Shaping a helical minibinder to the surface of SEH1

The target is SEH1 from flowering plants, a β-propeller protein of the nuclear pore. The site combines the strands and loops near its C terminus with a stretch at its N terminus, and offers hydrophobic side chains interspersed with charged ones. Nothing here has been assayed: all structures and all effects on binding are computed predictions.

Target sequence: MAERKVAELGPGAACCGWNHCGRRFAAGAVDGSVSVYDLDASPSSKWQAHEHAILNVVWLPSEYGDAIACVCSDGTLSLWEEVAVDGQVKVFELLDSLELDRWQLQAEFQNIADPVSRFGKPACTSASLAWNPRRGGSQQASFAIGFNSDSPHFNCCKIWEFEEAHQRWLPLVELGSPDDKGDAVCAVAWAPNIGRPYEIIAVATCKAIAIWYVGLNSDSDGGPSTENVAVLSGHDGEVWQLEWDMGGMTLASTGGDGMIKLWQANLDGVWHEKAVLDCTGSHN

Starting binder: GDYSDEELFIARVFLKMMQKMPQKAFNKANNKYPEDEREKVQKAYNKAMKLLAKAKPSDEDKIEFYKLFKSNSHLRKFFKDAFKLAKR

Backbone model:
Amino acid sequence: MAERKVAELGPGAACCGWNHCGRRFAAGAVDGSVSVYDLDASPSSKWQAHEHAILNVVWLPSEYGDAIACVCSDGTLSLWEEVAVDGQVKVFELLDSLELDRWQLQAEFQNIADPVSRFGKPACTSASLAWNPRRGGSQQASFAIGFNSDSPHFNCCKIWEFEEAHQRWLPLVELGSPDDKGDAVCAVAWAPNIGRPYEIIAVATCKAIAIWYVGLNSDSDGGPSTENVAVLSGHDGEVWQLEWDMGGMTLASTGGDGMIKLWQANLDGVWHEKAVLDCTGSHN
Amino acid sequence: GDYSDEELFIARVFLKMMQKMPQKAFNKANNKYPEDEREKVQKAYNKAMKLLAKAKPSDEDKIEFYKLFKSNSHLRKFFKDAFKLAKR
């Protein structure tokens, strides 16, 4: 077996990820192509999802089946769902399945960071996307996306929600930048919600990690309320990941400084560094 | 074993952090690791690389990887060098 799975990819691979069961692997390339590899004997799939570099490939939560989101450097997001090839006779009778691409485009979002086209098309170098992990309590899918782009107005984190009544994706809210230059987003994480009436989203930039509450004060004027409740000092260097525990109460951040930091709100709602683990250190 | 929820969370985050290590930095650190010291830790190193490459590690795998790192100073030195290279 190769030392690291991603090192076995062909030239031009820019991003990758395993699906939730660990049997499938998706990779996006700088030429805009996406590949899906199966551990089963099935042939791999490859198709041209975009005309420009794929910045990120993210598997959708498992309740949506095997589906992926692809983020392109031109600010385009596409959602792809695998068409099930059923061995039953009914499938062959209803469709010419030999003519169908195995992966079909389910949605495409032009200028997802600026849906009203206020500032033109961005050139993005990276993107972070986090799905709302909420299970069973909500029928509306939602995700948060943030960019590192040459257009600071595109960099703020935005939330999209699927409106089931009209079968369309709508922009829900922007998590506003505290300055007018918009810091590049390097990570986004959506906290699991097991009973809160509001959502918690963590957004990492080059400066800090922001904690956002969404929907704390139900505001009908243009969508749910947003509140930046904390600005965490982050890491010495780039933040590599943000992850929530299963209860959505502890945030972990990691970075190129080799640190893992754990963050929690205390009983007064003030966010604190609960722990630091130095992964570069020599003692236990 | 007997692990707390917090310990498992840390182990999961730790494994993912190591999986995100830039491949170039990882390869450079691996090439710089002295061969005589590599023999002393070869079994632990091989086990760590196998766990790191696993597509869907179990909770026990995540804990084992974390414990292996905590218990082996030569393995920690290797990853410390990789982090130094990743910062550049």

The binder has 88 residues in four helices. Its first helix lays F9, I10, V13, F14 and M17 across a target surface that includes A252, I260, L262 and C279. Alongside them, binder R12 and K16 pair with target E243, and binder E6 with target K274. Binder M21, P22 and F83 gather around target W240. Each mutant is made from the working design, the best so far, and is compared with it.

The M21Q/L52E mutant should bind the target far less tightly than the starting design, and it yields no reliable bound structure. Binder M21 originally rests on target W240 and hydrogen-bonds through its backbone to target R4, which binder L52 also touches. Both substitutions make a hydrophobic side chain polar, which may weaken the interface or the binder's own fold.

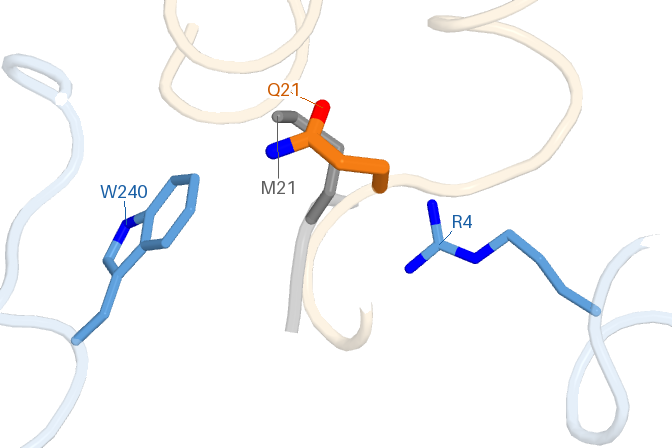
M21Q, laid onto the earlier design's pose near target R4 and W240, with the old side chain gray, the new one orange and target residues blue. The close-ups each come from a single predicted structure, whose polar contacts are dashed; the description keeps to bonds found in a majority of the models.

In terms of binding, M18Q with Y45W presumably makes the binder far inferior to the working design. No convincing complex emerges. Binder M18 only grazes target R4 and C279, and binder Y45 only grazes target E3, so the contacts do not explain the loss.

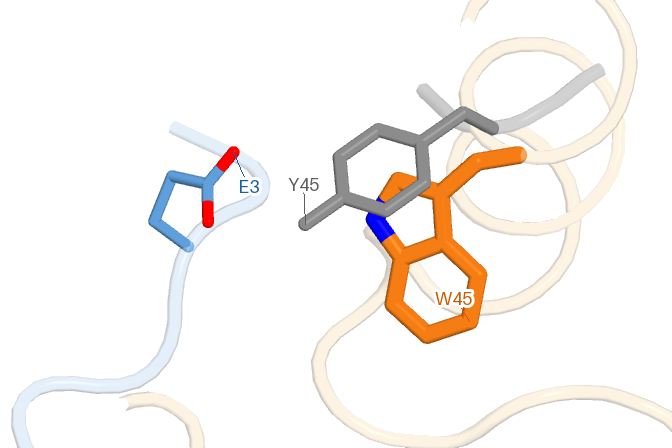
Y45W beside target E3.

The E6I/A55S mutant behaves in the model as a binder roughly equivalent to the working design. Isoleucine gives up the salt bridge to target K274 and merely brushes target L262, while serine lies against target W18 as alanine does. The salt bridge therefore appears dispensable, at least in this pairing. Neither substitution is kept.

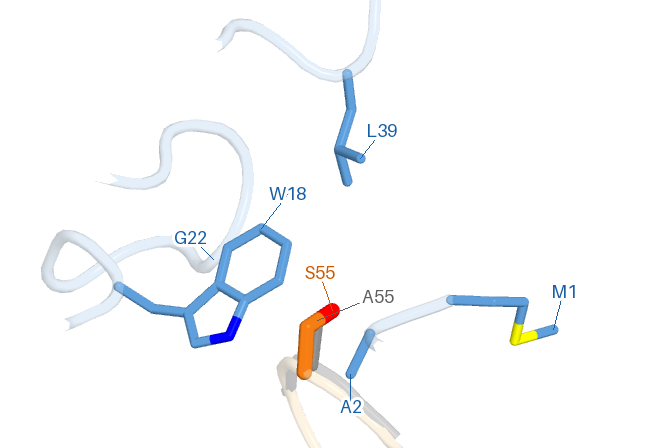
A55S among target M1, A2, W18, G22 and L39.

If M17Q, P22L, K24R and K56A were made together, binding would probably improve. Binder Q17 keeps most of the methionine's packing and adds a hydrogen bond to target T254. Binder R24, replacing a lysine with no steady partner, forms a salt bridge with target E238 and lies against target W240, as suits a flat, charged guanidinium group. Binder L22 loses the proline's contact with that ring, and position 56 moves from target C21 and G22 to W18. The whole pose shifts, giving up contacts with target R4 and bringing binder Q19 onto target C16. The new polar bonds are a plausible source of the gain, though no substitution is isolated. All four enter the working design.

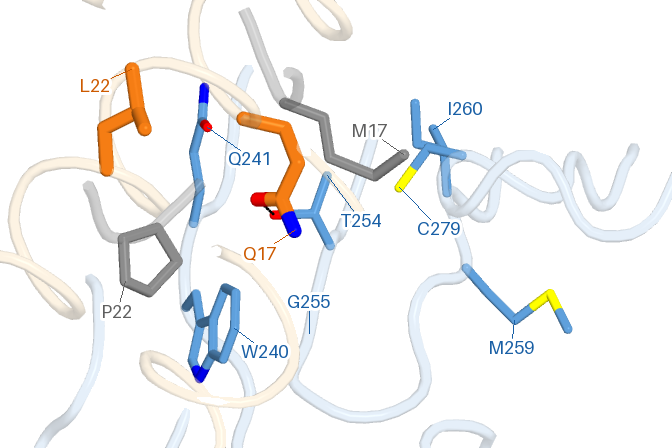
M17Q and P22L, with target residues including W240, Q241, T254 and I260.

With F9W, R12I, Q23I and Y66A, the predicted hold on the target loosens greatly, and no trustworthy pose remains. Binder F9 normally nestles among target E243, W244, D245, T250 and A252, where tryptophan may be too large. Isoleucines cannot supply the salt bridge from binder R12 to target E243, or the side-chain hydrogen bonding available to binder Q23 at the backbone of target A14. Binder Y66 has only marginal contact with the target.

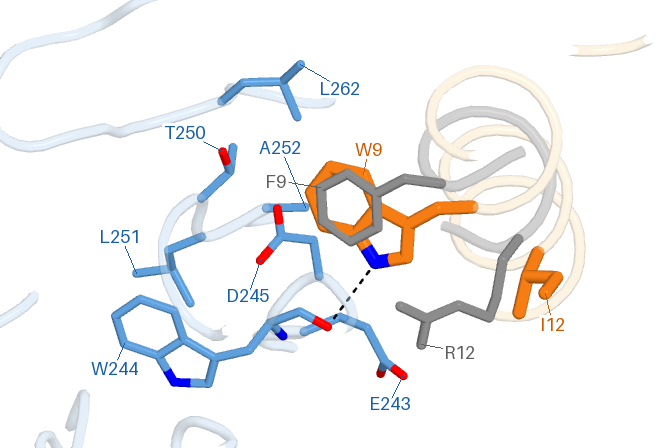
F9W and R12I, with target residues including E243, W244, T250 and A252.

Judged against the working design, the modelled hold of the K50H/F69N mutant is far looser, again without a dependable complex. Binder K50 has no steady target contact, and F69 touches just target G281. These interactions seem too modest to account for the result, and replacing phenylalanine with a small amide may instead disturb the helical bundle.

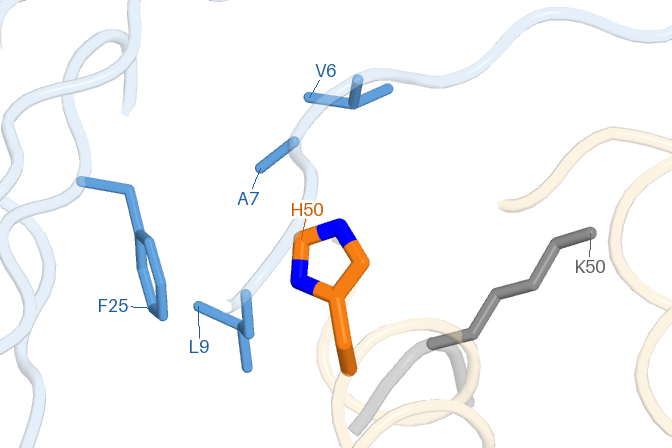
K50H near target V6, A7, L9 and F25.

The I10W/K16Q/Q23L/K50Y mutant should bind less tightly than the working design. Binder W10 spreads over more of the target, adding I260 and A275, and Y50 reaches target E3. However, binder Q16 reduces the salt bridge with target E243 to a hydrogen bond, and L23 loses the bond to the backbone of target A14. The extra packing apparently does not repay the weakened polar interactions.

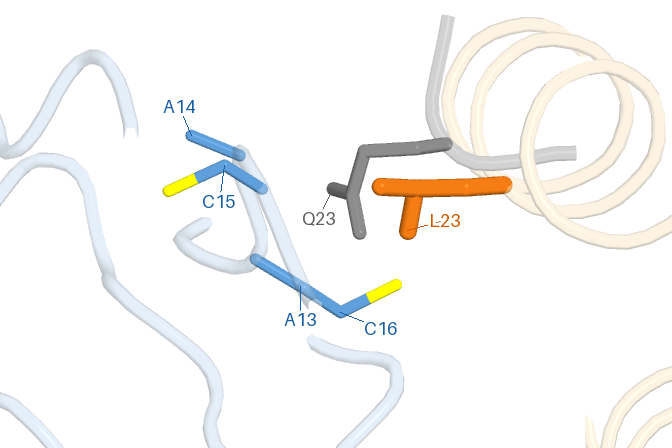
Q23L beside target A13, A14, C15 and C16.

K16R with A86Q presumably leaves the binder inferior to the working design in binding. Arginine retains the salt bridge to target E243, and glutamine still touches target W240. The visible losses lie elsewhere, as binder Q19 leaves target C16 and binder Q23 stops packing against target A14. The longer side chains may nudge the first helix out of place, so preserving a charge pair is not necessarily enough.

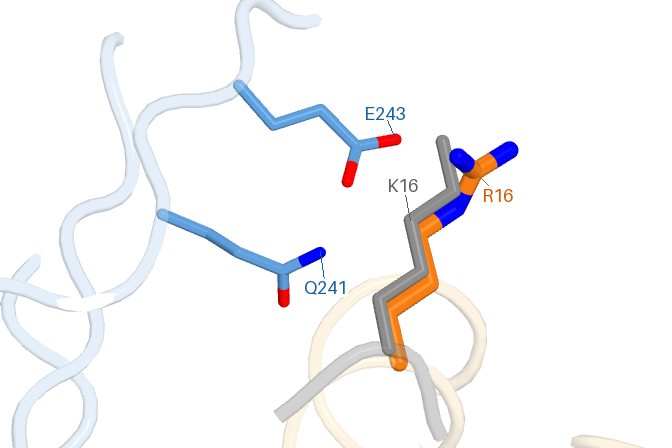
K16R beside target Q241 and E243.

The F14L/Q17D/Q23R/F83M mutant is modelled as a severely compromised binder, with no credible placement on the target. It removes the ring of binder F14 from target I260 and C279, and that of binder F83 from target W240, T280 and the G256–G258 turn. Aspartate is also shorter than binder Q17 and puts a charge in a closely packed spot, while arginine alters the partner of target A14 and C15. Any of these could be responsible.

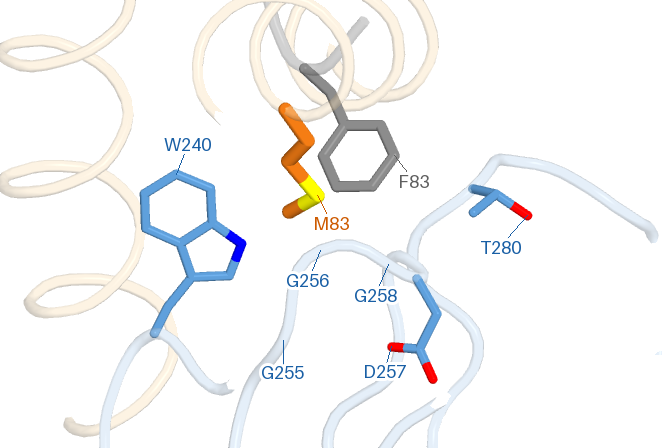
F83M, with target residues including W240, G256, G258 and T280.

Were E6K, F14M, K16A and N46D introduced, binding would probably suffer. The salt bridges from binder position 6 to target K274 and from position 16 to target E243 both disappear. Binder M14 keeps target C279 but loses I260, and D46 no longer packs against target E8. Since E6I was tolerated, the mere loss of the first bridge is an unlikely cause, although lysine there also brings a like charge.

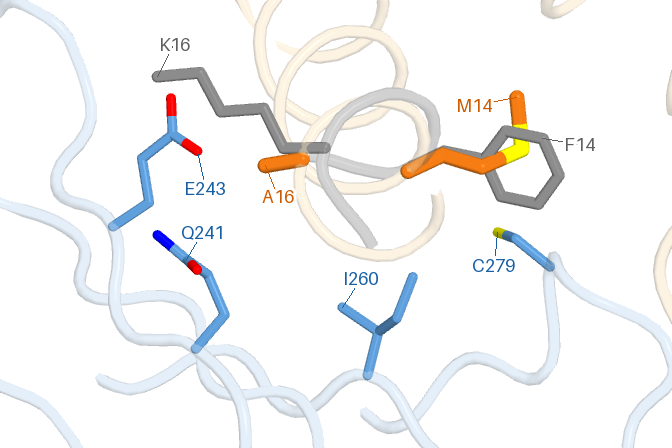
K16A and F14M, with target Q241, E243, I260 and C279.

With F14L, F26Y, Y45D and R76A, the computed hold loosens markedly. Binder L14 reaches target I260 but not C279, the reverse of methionine, suggesting that phenylalanine suits this position because it spans both. Binder D45 abandons target L9, A76 loses target G281, and Y26 finds no steady partner. The pose shifts, and binder Q17 and Q19 part from target W240 and C16, respectively.

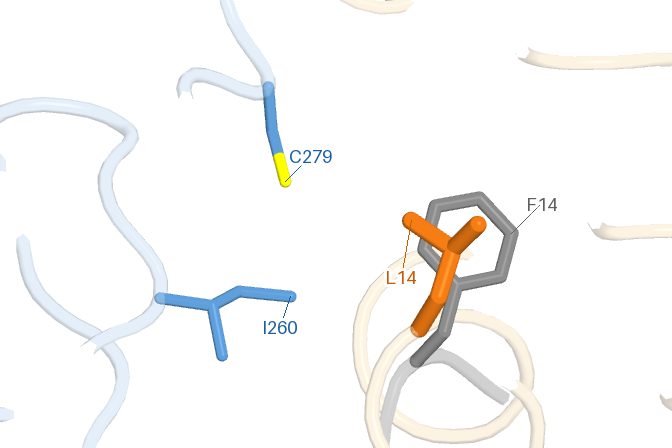
F14L beside target I260 and C279.

Set against the working design, the Q19W/R24N/Y45W/F83V mutant has a far looser predicted hold, and its bound structure is uncertain. Tryptophans replace binder Q19, which hydrogen-bonds to the backbone of target C16, and Y45, which lies on target L9. Asparagine cannot reproduce the salt bridge from binder R24 to target E238. Because R24 and F83 both touch target W240, shortening them together probably leaves that ring poorly covered.

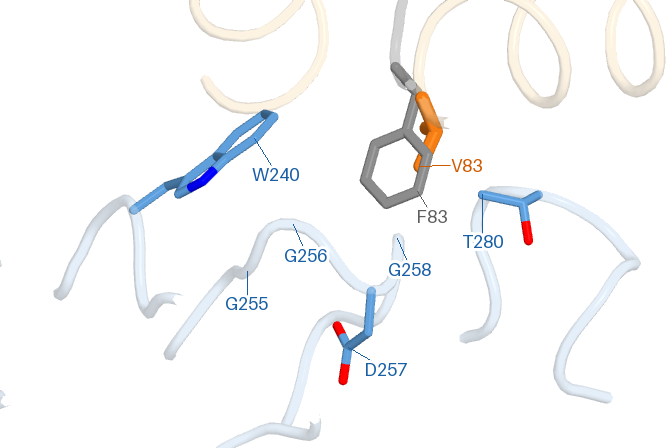
F83V, with target residues including W240, G256, D257 and G258.

The I10F/Q42L/P57G/F83V mutant should bind more weakly than the working design. Binder F10 meets the same target residues as isoleucine, L262 and L277. Binder L42 moves from target L9 to P11, and position 57 stays peripheral. The clearest change is at binder V83, which keeps none of the phenylalanine's contacts, presumably because it is too short.

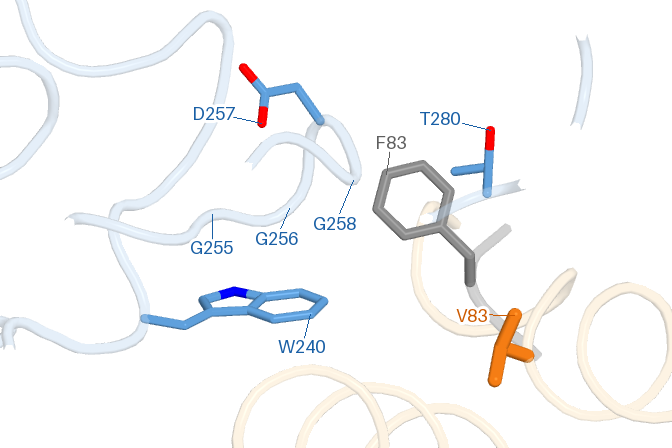
F83V near target W240, G255, G258 and T280.

In terms of binding, F26Y with A53I presumably makes the binder superior to the working design. Where phenylalanine only skims target A13, binder Y26 packs against it and hydrogen-bonds to the backbone of target G12. Binder I53 keeps target V6 and exchanges W18 for F25, placing a larger hydrophobic group on a nonpolar patch. Binder Q19 and L52 now pack against target W18, although Q19 loses its hydrogen bond to target C16. F26Y also appeared in a much poorer mutant, so any benefit from it seems to depend on context. Both substitutions are kept.

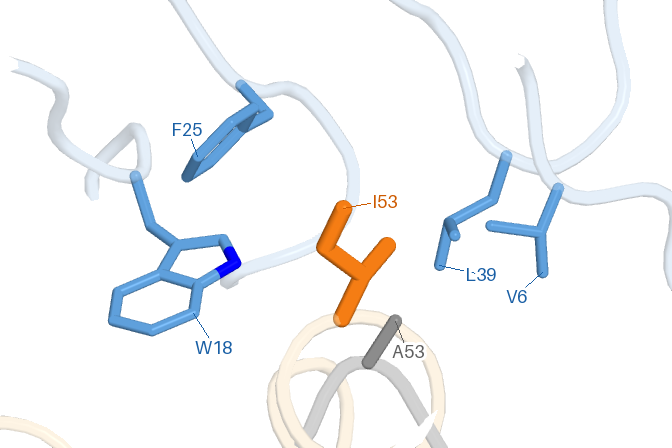
A53I among target V6, W18, F25 and L39.

This mutant is the best design of the series, carrying M17Q, P22L, K24R, F26Y, A53I and K56A. It is predicted to bind far better than the starting design, with a confidently modelled interface.

Final binder: GDYSDEELFIARVFLKQMQKMLQRAYNKANNKYPEDEREKVQKAYNKAMKLLIKAAPSDEDKIEFYKLFKSNSHLRKFFKDAFKLAKR

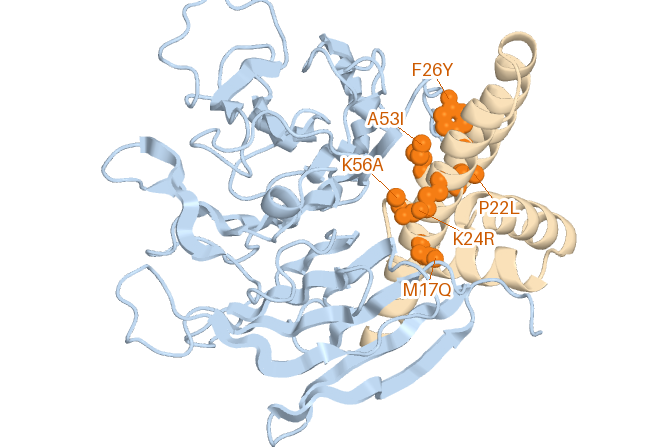
The final complex, with the target pale blue, the binder pale orange and the side chains that differ from the start shown as orange spheres.

The predictions favor a binder whose first helix keeps F9, I10, V13 and F14 on the target surface around A252, I260, L262 and C279. Polar residues complete this fit: binder R12 and K16 for target E243, Q17 for target T254, and R24 for target E238. Target W240 is best covered by broad or long side chains, here binder M21, R24 and F83. At the target's N terminus, the models favor hydrogen bonds from binder Q23 and Y26 to exposed backbone, with hydrophobic packing from Y45 and I53 against target L9, V6 and F25.

The changes to avoid are those that recur in mutants predicted to bind worse: replacing binder F14, K16, Q23, Y45 or F83, or enlarging I10 to an aromatic residue. The salt bridge at binder E6 appears less important. Since every mutant combines substitutions, these preferences are inferences from groups of changes.